# Substitutions in a minibinder against a (di)nucleoside polyphosphate hydrolase

The target is a (di)nucleoside polyphosphate hydrolase from Bacteria candidate phyla.

Target sequence: MTPKFCFTASVFLIHNDKVLLIKHKKLNMWLGPGGHIDENELPHLAAEREFFEETGLRVKVYSAYKKLSISSKDDRFFHPLPFAINEHWVCKENYERRLLAEKNKAEFAPETKWPKGCEKHLNFTYLAKLIGPLEINPAEGESQEITWFSLEDLKGKDKKGLMEDIFKELLKAFELAKSSHS

Starting binder sequence: MTKEEFVKLRKEMLEGALEVARNPNYTKEEKEEVREALLDVQADTLALYGKKDPSEELKELFKEVFDEFAK

This is the structural model for those sequences.
């Protein structure tokens, strides 16, 4: 039986050569702000919504790769593209609990930190631009550990083994944001 | 999200952008980046609700914000 995944969306906001990261309470890691995509919610709008909830900053997601421009005449809409899509573990214990419950024909009881029963996330990673004041104000209950990191700061963390594969996405994000300015 | 919730969020985004446009502490380049991003916000709003624009207030706010950036 394979692990299950939820759909999530996140944003790297690069402003003045730094990226804004939050320390994720459940994962205890520095990540781009983001969260679950709600039912019938567009992934890029979920990314913008979660970013505001977690930082207080208003952003607009954009495509580094978007080259399609089609009129709305044919009722087809093209939304911003993520620059990366990744799949990662958030709770291996929920997976193990679900397998055991199925084997024992028992009711699944999710781990309390992940009450939705999350096992893996399929995440859409976006770039965004600031469209409001630069005043960080996370909603109550969100992480209060929010910091701007330079690429050099992140390279230091990566050499200490603190970034894992998220560093690859961060490198790409800085590259793409710089290209958008040239 | 409801139509009313979407309109409320767009108004909040536009009010924040207006604050940037009026604030001398933002550089000309920073203001231009916000203005360019607002074109994407406007395009999204029109694509999702343009044929059924939910609010003349929202339409007027877009105009006010772009006029402010043009000063």
């Amino acid at each position: 039986m394979t692990p299950k995944f939820c759909f999530t969306a996140s944003v790297f906001l690069i402003h003045n050569d730094k990226v804004l990261l939050i320390k994720h309470k459940k994962l205890n890691m520095w990540l781009g702000p983001g969260g679950h995509i709600d039912e019938n919610e567009l992934p890029h709008l979920a990314a913008e919504r979660e970013f505001f909830e977690e930082t207080g900053l208003r952003v607009k997601v954009y495509s580094a790769y978007k080259k399609l421009s089609i009129s709305s005449k044919d009722d087809r809409f093209f939304h911003p593209l993520p620059f990366a899509i990744n799949e990662h573990w958030v709770c291996k214990e929920n997976y193990e609990r679900r397998l055991l419950a199925e084997k024992n024909k028992a009711e699944f009881a999710p781990e309390t930190k992940w009450p939705k029963g999350c096992e893996k996330h399929l995440n859409f990673t976006y770039l965004a631009k600031l469209i409001g004041p630069l005043e960080i104000n996370p909603a109550e209950g969100e992480s209060q550990e929010i910091t701007w990191f330079s690429l050099e700061d992140l390279k230091g963390k990566d050499k200490k083994g603190l970034m894992e594969d998220i560093f690859k996405e961060l490198l790409k994000a800085f590259e793409l944001a710089k290209s958008s300015h040239s | 999200m409801t139509k009313e919730e979407f309109v409320k969020l767009r108004k909040e985004m536009l009010e924040g952008a207006l604050e940037v446009a009026r604030n001398p502490n933002y550089t000309k380049e920073e203001k231009e980046e916000v203005r360019e991003a607002l074109l994407d916000v406007q395009a999204d709003t029109l694509a999702l609700y343009g044929k059924k624009d939910p609010s003349e207030e929202l339409k007027e706010l877009f105009k006010e914000v772009f006029d402010e950036f043009a000063k």

All structures and changes in binding described here are computed predictions, not laboratory measurements.

1. The first mutant, E36D, leaves predicted affinity about level with that of the starting design, which serves as the reference. Glu36, in the binder's second helix, only grazes the target's Lys129, and the shorter aspartate makes no steady contact. So marginal an interaction probably has little to contribute, and the reference stands.

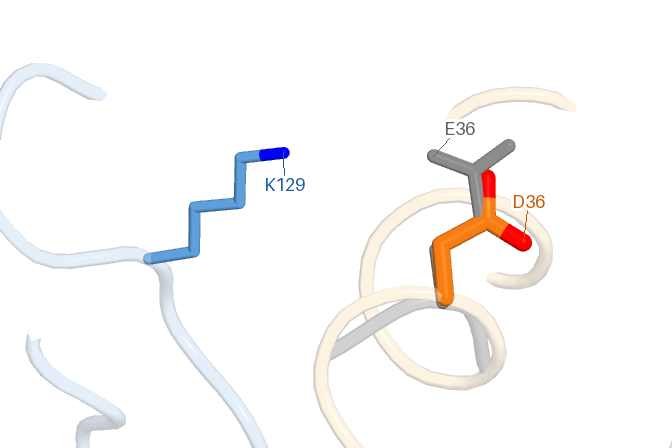
E36D near the target's Lys129, with the old side chain in gray, the new one in orange and the target in blue. Throughout, dashed lines are the polar contacts of just the one model drawn; a bond that most other predictions lack is treated as absent in the text.

2. L9H+A47Y is indistinguishable from the reference by the score. In the binder's first helix, Leu9 brushes the target's Arg58, whereas histidine finds no steady partner. In the second, Tyr47 rests against the target's Phe77, which alanine scarcely reaches. The added aromatic contact brings no net benefit in this pairing, and neither substitution is kept.

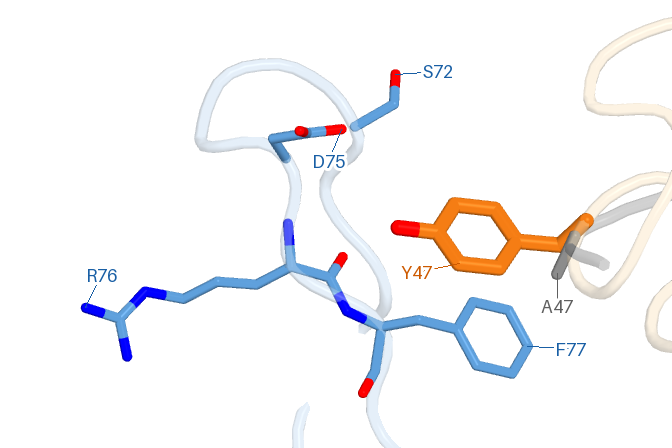
A47Y with the target's Ser72, Asp75, Arg76 and Phe77.

3. With D44N, predicted affinity falls sharply, and the binder can no longer be placed with confidence. Asp44, in its second helix, forms a salt bridge with the target's Lys60, despite lying near the like charge of the target's Glu48. Asparagine has nearly the same size but no charge, which suggests that the carboxylate is what matters. The mutant is discarded.

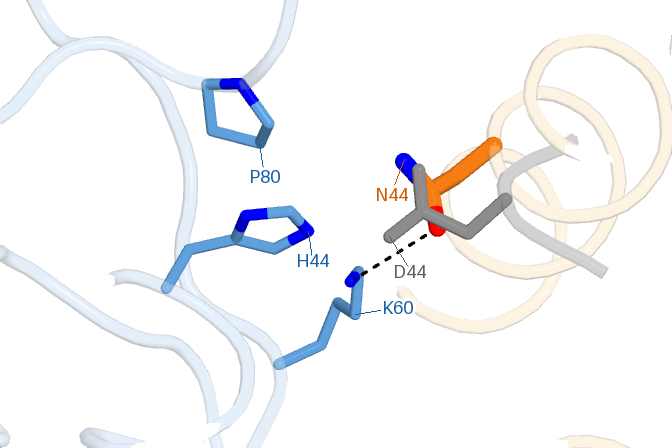
D44N with the target's His44, Lys60 and Pro80.

4. E36N has no appreciable effect on predicted affinity, so the reference is unchanged. Like aspartate before it, the binder's Asn36 loses the faint contact with the target's Lys129. Neither the length nor the charge of Glu36 appears to be needed.

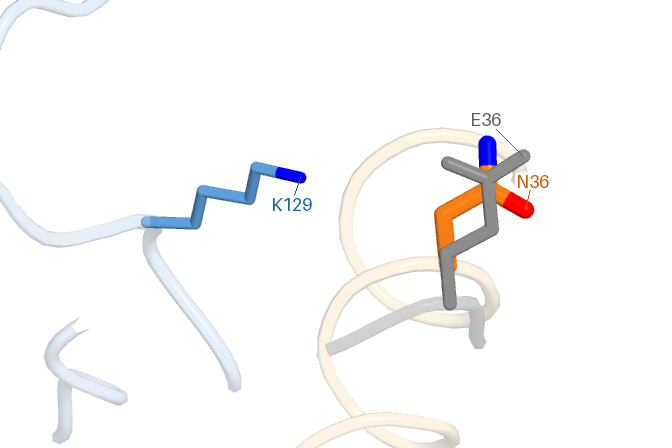
E36N beside the target's Lys129.

5. Predicted affinity rises with E12H. Glu12, in the binder's first helix, forms a salt bridge with the target's Arg58; histidine replaces it with a hydrogen bond to the same residue that involves the backbone. Elsewhere, the binder's Met1 and Phe6 now pack against the target's Glu41 and Leu45, respectively, and its Arg10 pairs with the target's Glu48, although Met13 leaves the target's Arg58. Better seating of the helix's N-terminal end may outweigh the lost charge pair. This mutant becomes the reference.

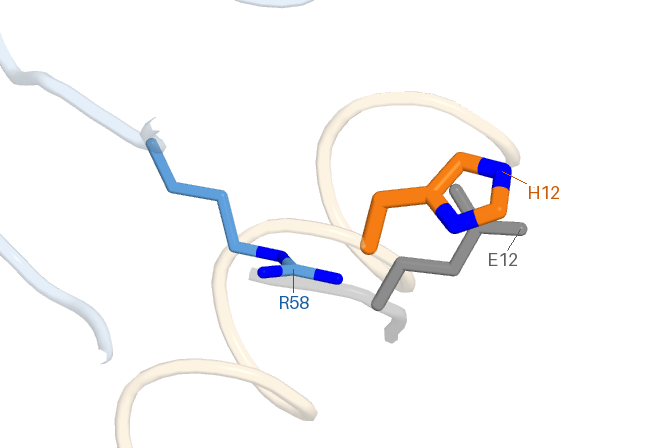
E12H beside the target's Arg58.

6. D44W is far inferior by the score and is set aside. In the reference, the binder's Asp44 hydrogen-bonds to the target's His44 as well as pairing with its Lys60. The tryptophan mutant has no reliable pose. A large, neutral ring cannot supply the salt bridge and may also crowd this polar site.

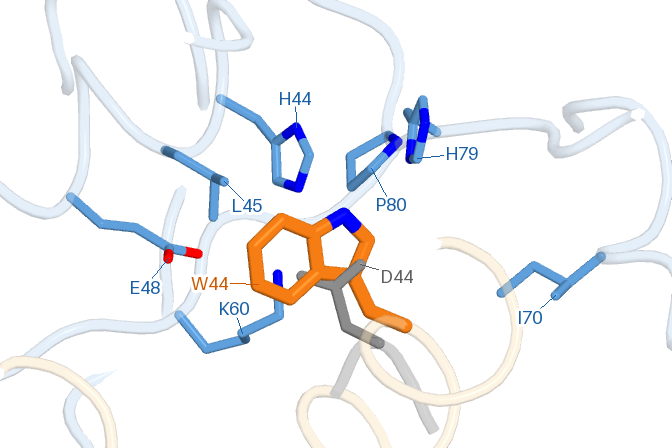
D44W laid onto the earlier design's pose, among the target's His44, Leu45, Glu48, Lys60 and His79.

7. For A17V+E36F, predicted affinity falls steeply. Val17, in the binder's first helix, keeps alanine's backbone hydrogen bond to the target's Ile131 and adds packing against it, while position 36 has no steady contact before or after. These contacts do not explain the loss. Branched valine may suit a closely fitted helix poorly, but the two substitutions are not separated, and both are dropped.

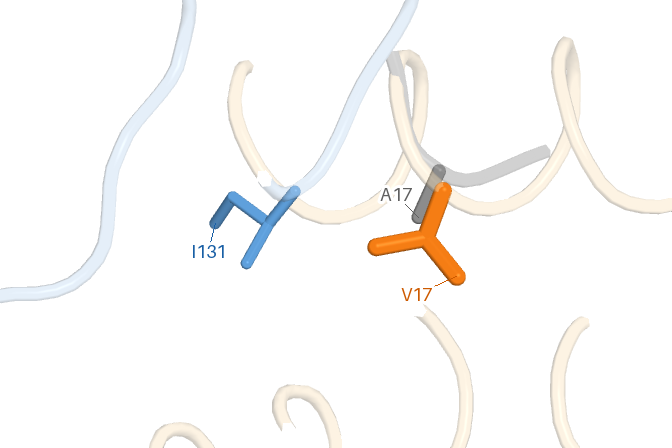
A17V against the target's Ile131.

8. A37M+A47Y is superior by the score. The binder's Ala37 touches the target's Lys129 and Ile131; the longer methionine keeps both and reaches Lys60. Its flexible, nonpolar chain suits a surface formed by an isoleucine and the hydrocarbon stems of two lysines. Tyr47 lies against the target's Phe77, as alanine does in this reference, and the binder's Glu33 gains a salt bridge to the target's Lys129. Neither substitution is tested alone, so the credit is shared, and both enter the reference.

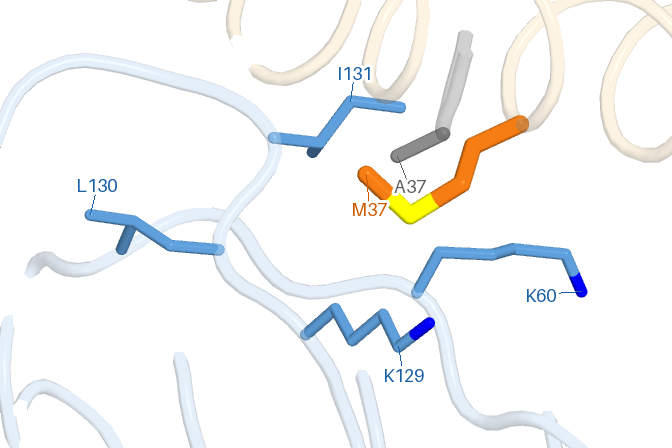
A37M with the target's Lys60, Lys129, Leu130 and Ile131.

9. Predicted affinity rises again with L9H+R10Q, which becomes the reference. The binder's Leu9 packs against the target's Arg49, whereas His9 packs against Glu48 and hydrogen-bonds to it. Gln10 gives up arginine's salt bridge to that same glutamate, so histidine in effect takes over as its partner. The binder's Met13 also gains contact with the target's Val59 and Lys60. L9H brings no net gain in mutant 2, so its value may depend on the surrounding substitutions.

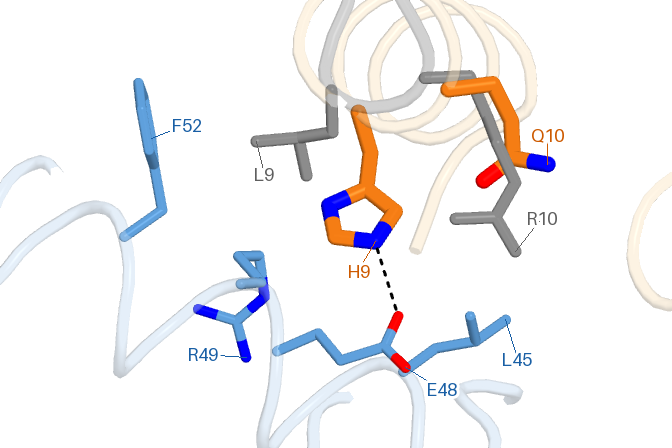
L9H+R10Q with the target's Leu45, Glu48, Arg49 and Phe52.

10. H9L+D67E lowers predicted affinity and is not retained. The binder's restored Leu9 packs against the target's Glu48 and Arg49 but cannot make histidine's hydrogen bond, and Met13 loses the target's Lys60 and Ile131. Position 67, in the binder's third helix, has no steady target contact with either acid. Position 9 is thus the likelier cause, though this is not isolated.

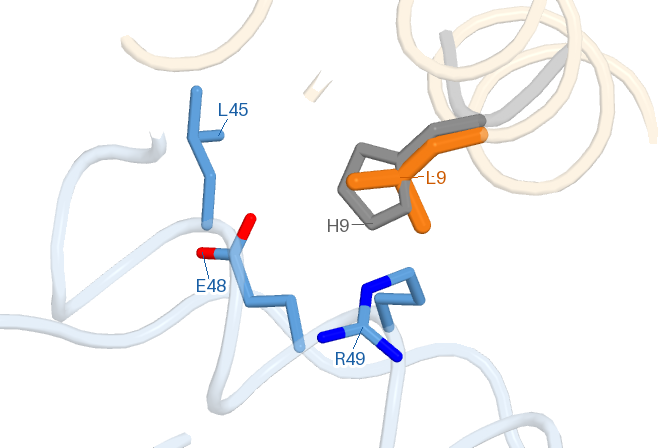
H9L with the target's Leu45, Glu48 and Arg49.

11. M37Q+V41D falls far below the reference by the score and is rejected. The binder's Gln37 still reaches the target's Lys60 and Lys129 but loses methionine's contact with Ile131. One helical turn along, Asp41 packs against the target's Lys60 as valine does, without forming a salt bridge. Both substitutions put polar groups where nonpolar ones were packed, and the cost of shedding their water may go unrepaid.

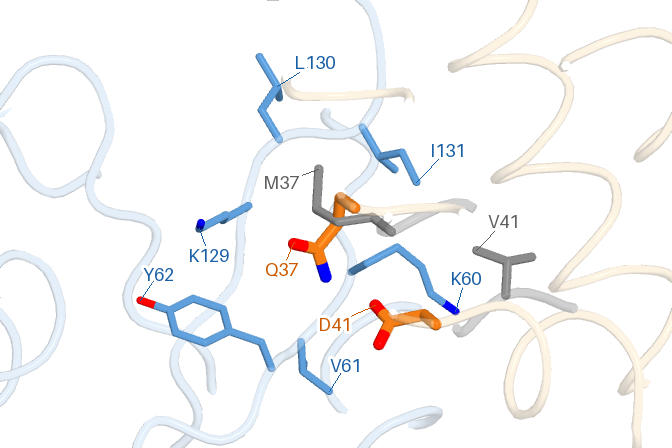
M37Q+V41D with the target's Lys60, Val61, Tyr62, Lys129 and Ile131.

12. With V20L, predicted affinity falls, and valine stays. Val20, in the binder's first helix, rests on Gly132 in a target loop; leucine touches Pro133 as well. The binder's Glu19 also comes near the like charge of the target's Glu135, but that approach is present in the improved mutant 8 too. The contacts offer no clear explanation, and show that touching more residues need not help.

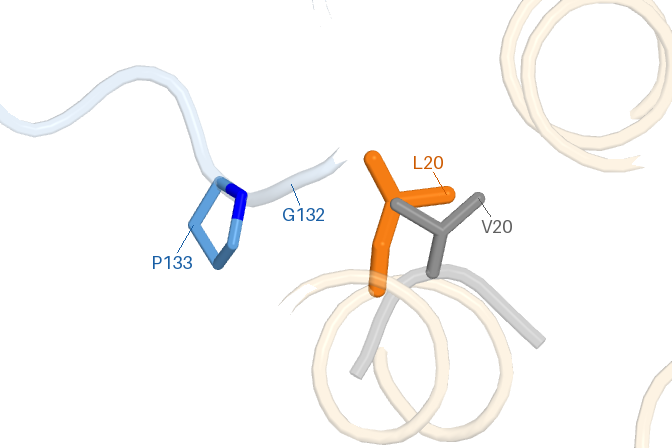
V20L against the target's Gly132 and Pro133.

13. D40G leaves predicted affinity essentially unchanged and is not adopted. Asp40, in the binder's second helix, lies against the target's Lys60 without a salt bridge, and glycine barely reaches it. This side chain seems dispensable, in contrast to Asp44 one turn away.

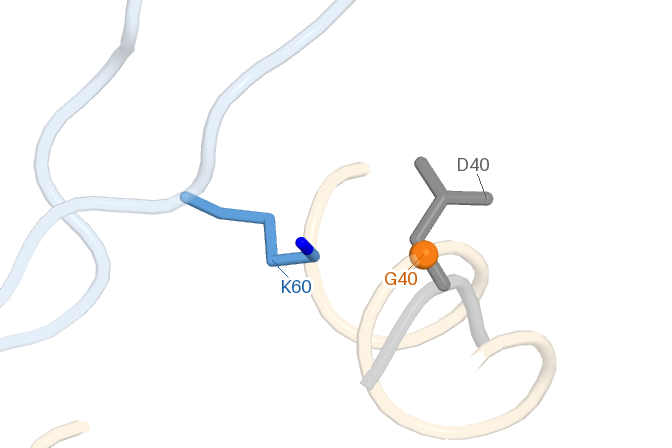
D40G beside the target's Lys60.

14. A large fall in predicted affinity accompanies M13Y+D44S. The binder's Met13 spans the target's Arg58, Val59, Lys60 and Ile131. Tyrosine keeps the first two and hydrogen-bonds to the backbone of the target's Glu48, but leaves Lys60 and Ile131. Ser44 touches the target's Phe77 while losing aspartate's bonds to His44 and Lys60. The earlier mutants at position 44 suggest that losing the carboxylate could be enough, although tyrosine may contribute. The reference stands.

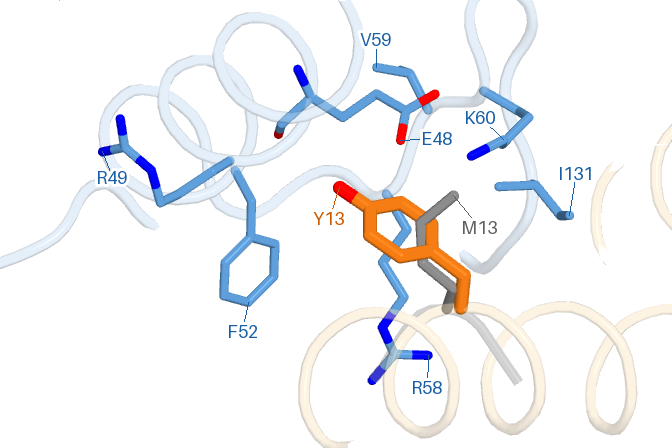
M13Y with the target's Glu48, Arg58, Val59, Lys60 and Ile131.

15. D40F+Y47F is inferior by the score, and neither substitution is carried forward. The binder's Phe40 packs against the target's Lys60 as aspartate does, and Phe47 retains tyrosine's contacts with the target's Phe77 and His79. These preserved contacts leave the decline unexplained. Either the bulk added at position 40 or the hydroxyl removed at position 47 could be responsible.

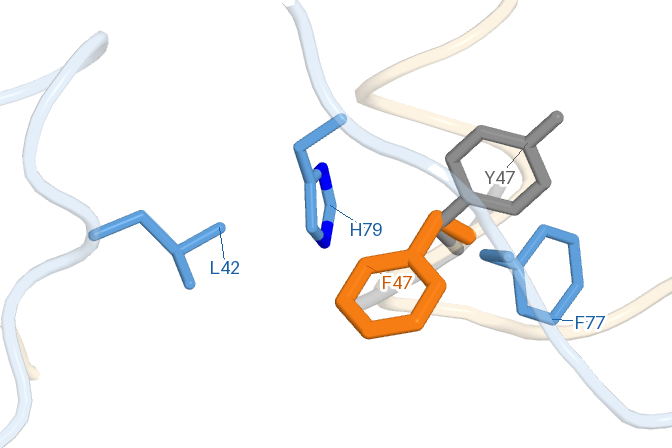
Y47F with the target's Leu42, Phe77 and His79.

16. Predicted affinity falls heavily with G16Y+D44R, which yields no dependable pose and is discarded. Gly16, in the binder's first helix, lightly contacts the target's Arg58, Ile131, Gly132 and Pro133, so there may be little room for tyrosine. Arg44 would put a positive charge where aspartate pairs with the target's Lys60. Either could disrupt the complex, but the result matches every other loss of Asp44.

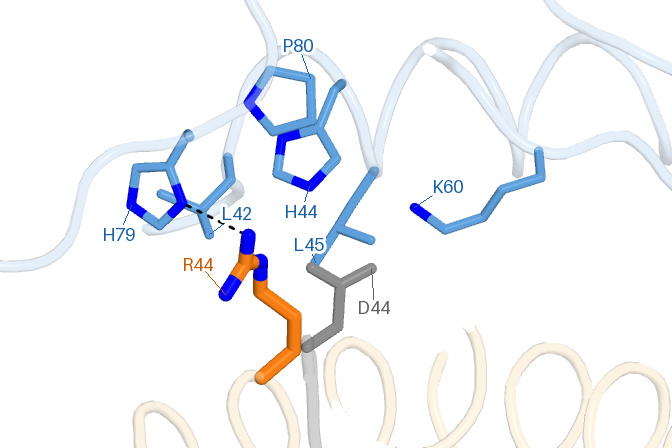
D44R with the target's His44, Leu45, Lys60 and His79.

17. M13N+E29Q ranks below the reference in predicted affinity and is not kept. Of the four target residues touched by the binder's Met13, the short, polar asparagine retains only Ile131. Position 29, in the binder's second helix, has no steady contact in either form, although nearby Glu33 loses its salt bridge to the target's Lys129. Reduced packing at position 13 is the more direct, but unproven, explanation.

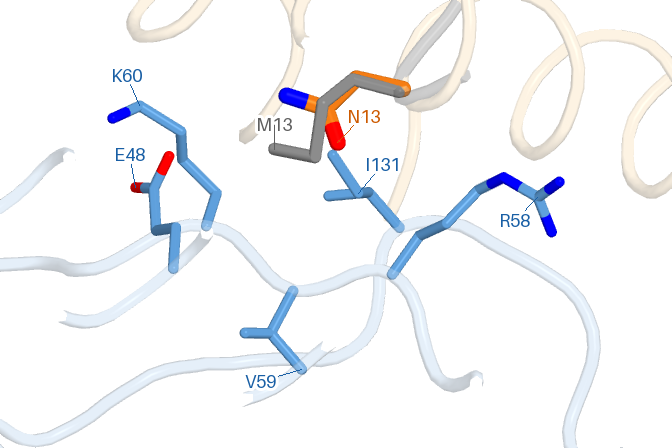
M13N with the target's Glu48, Arg58, Val59, Lys60 and Ile131.

18. E33F reduces predicted affinity, so glutamate is retained. Glu33, in the binder's second helix, both packs against the target's Lys129 and forms a salt bridge with it; phenylalanine preserves only the packing. The backbone hydrogen bond between the binder's Ala17 and the target's Ile131 also disappears. The charge pair probably helps to hold this part of the interface in place.

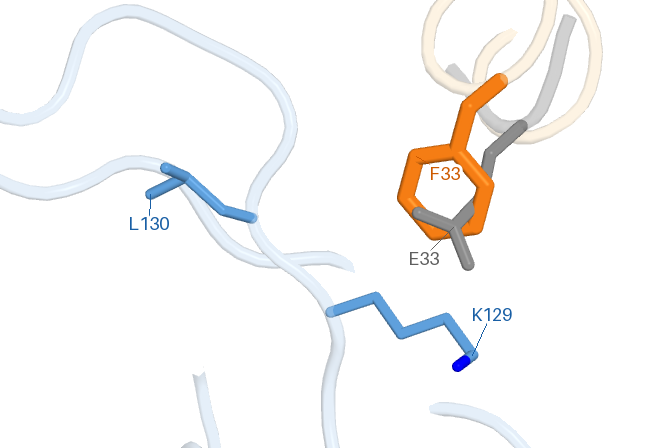
E33F with the target's Lys129 and Leu130.

The best design overall is mutant 9, which carries L9H+R10Q+E12H+A37M+A47Y and has a confidently modelled interface. Its predicted affinity is far higher than that of the starting design.

Final binder sequence: MTKEEFVKHQKHMLEGALEVARNPNYTKEEKEEVREMLLDVQADTLYLYGKKDPSEELKELFKEVFDEFAK

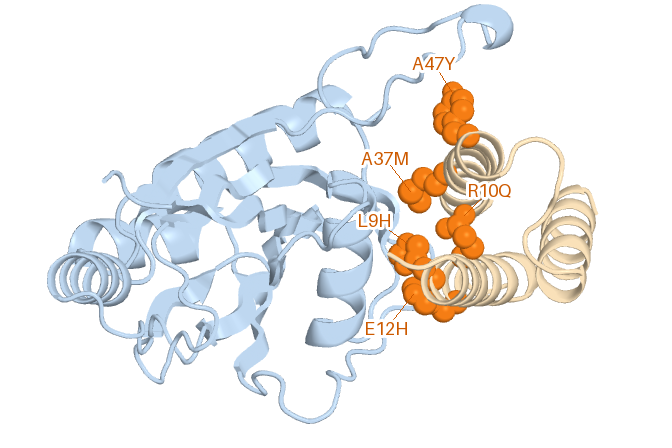
The whole final complex, with the target in pale blue, the binder in pale orange and the side chains that differ from the start as orange spheres.

Against this target, the predictions favor above all an aspartate at binder position 44, where it meets the target's Lys60 and His44. Around the target's Lys60 and Ile131, they favor nonpolar packing from the binder's Met13, Met37 and Val41, with Glu33 pairing with the target's Lys129. Along the binder's first helix, they favor His12 at the target's Arg58 and, alongside Gln10, His9 at the target's Glu48. The binder's Tyr47 covers the target's Phe77 and His79, though its separate contribution is unknown.

Binder position 36 tolerates small polar side chains, and position 40 tolerates glycine. The changes to avoid are removing the charge at 44 or 33, making the packed positions 13, 37 and 41 more polar, and enlarging Gly16, Ala17 or Val20 opposite the target's Ile131 to Pro133 loop. Of these cautions, only those at 20, 33 and 44 rest on single substitutions; the others are inferred from pairs.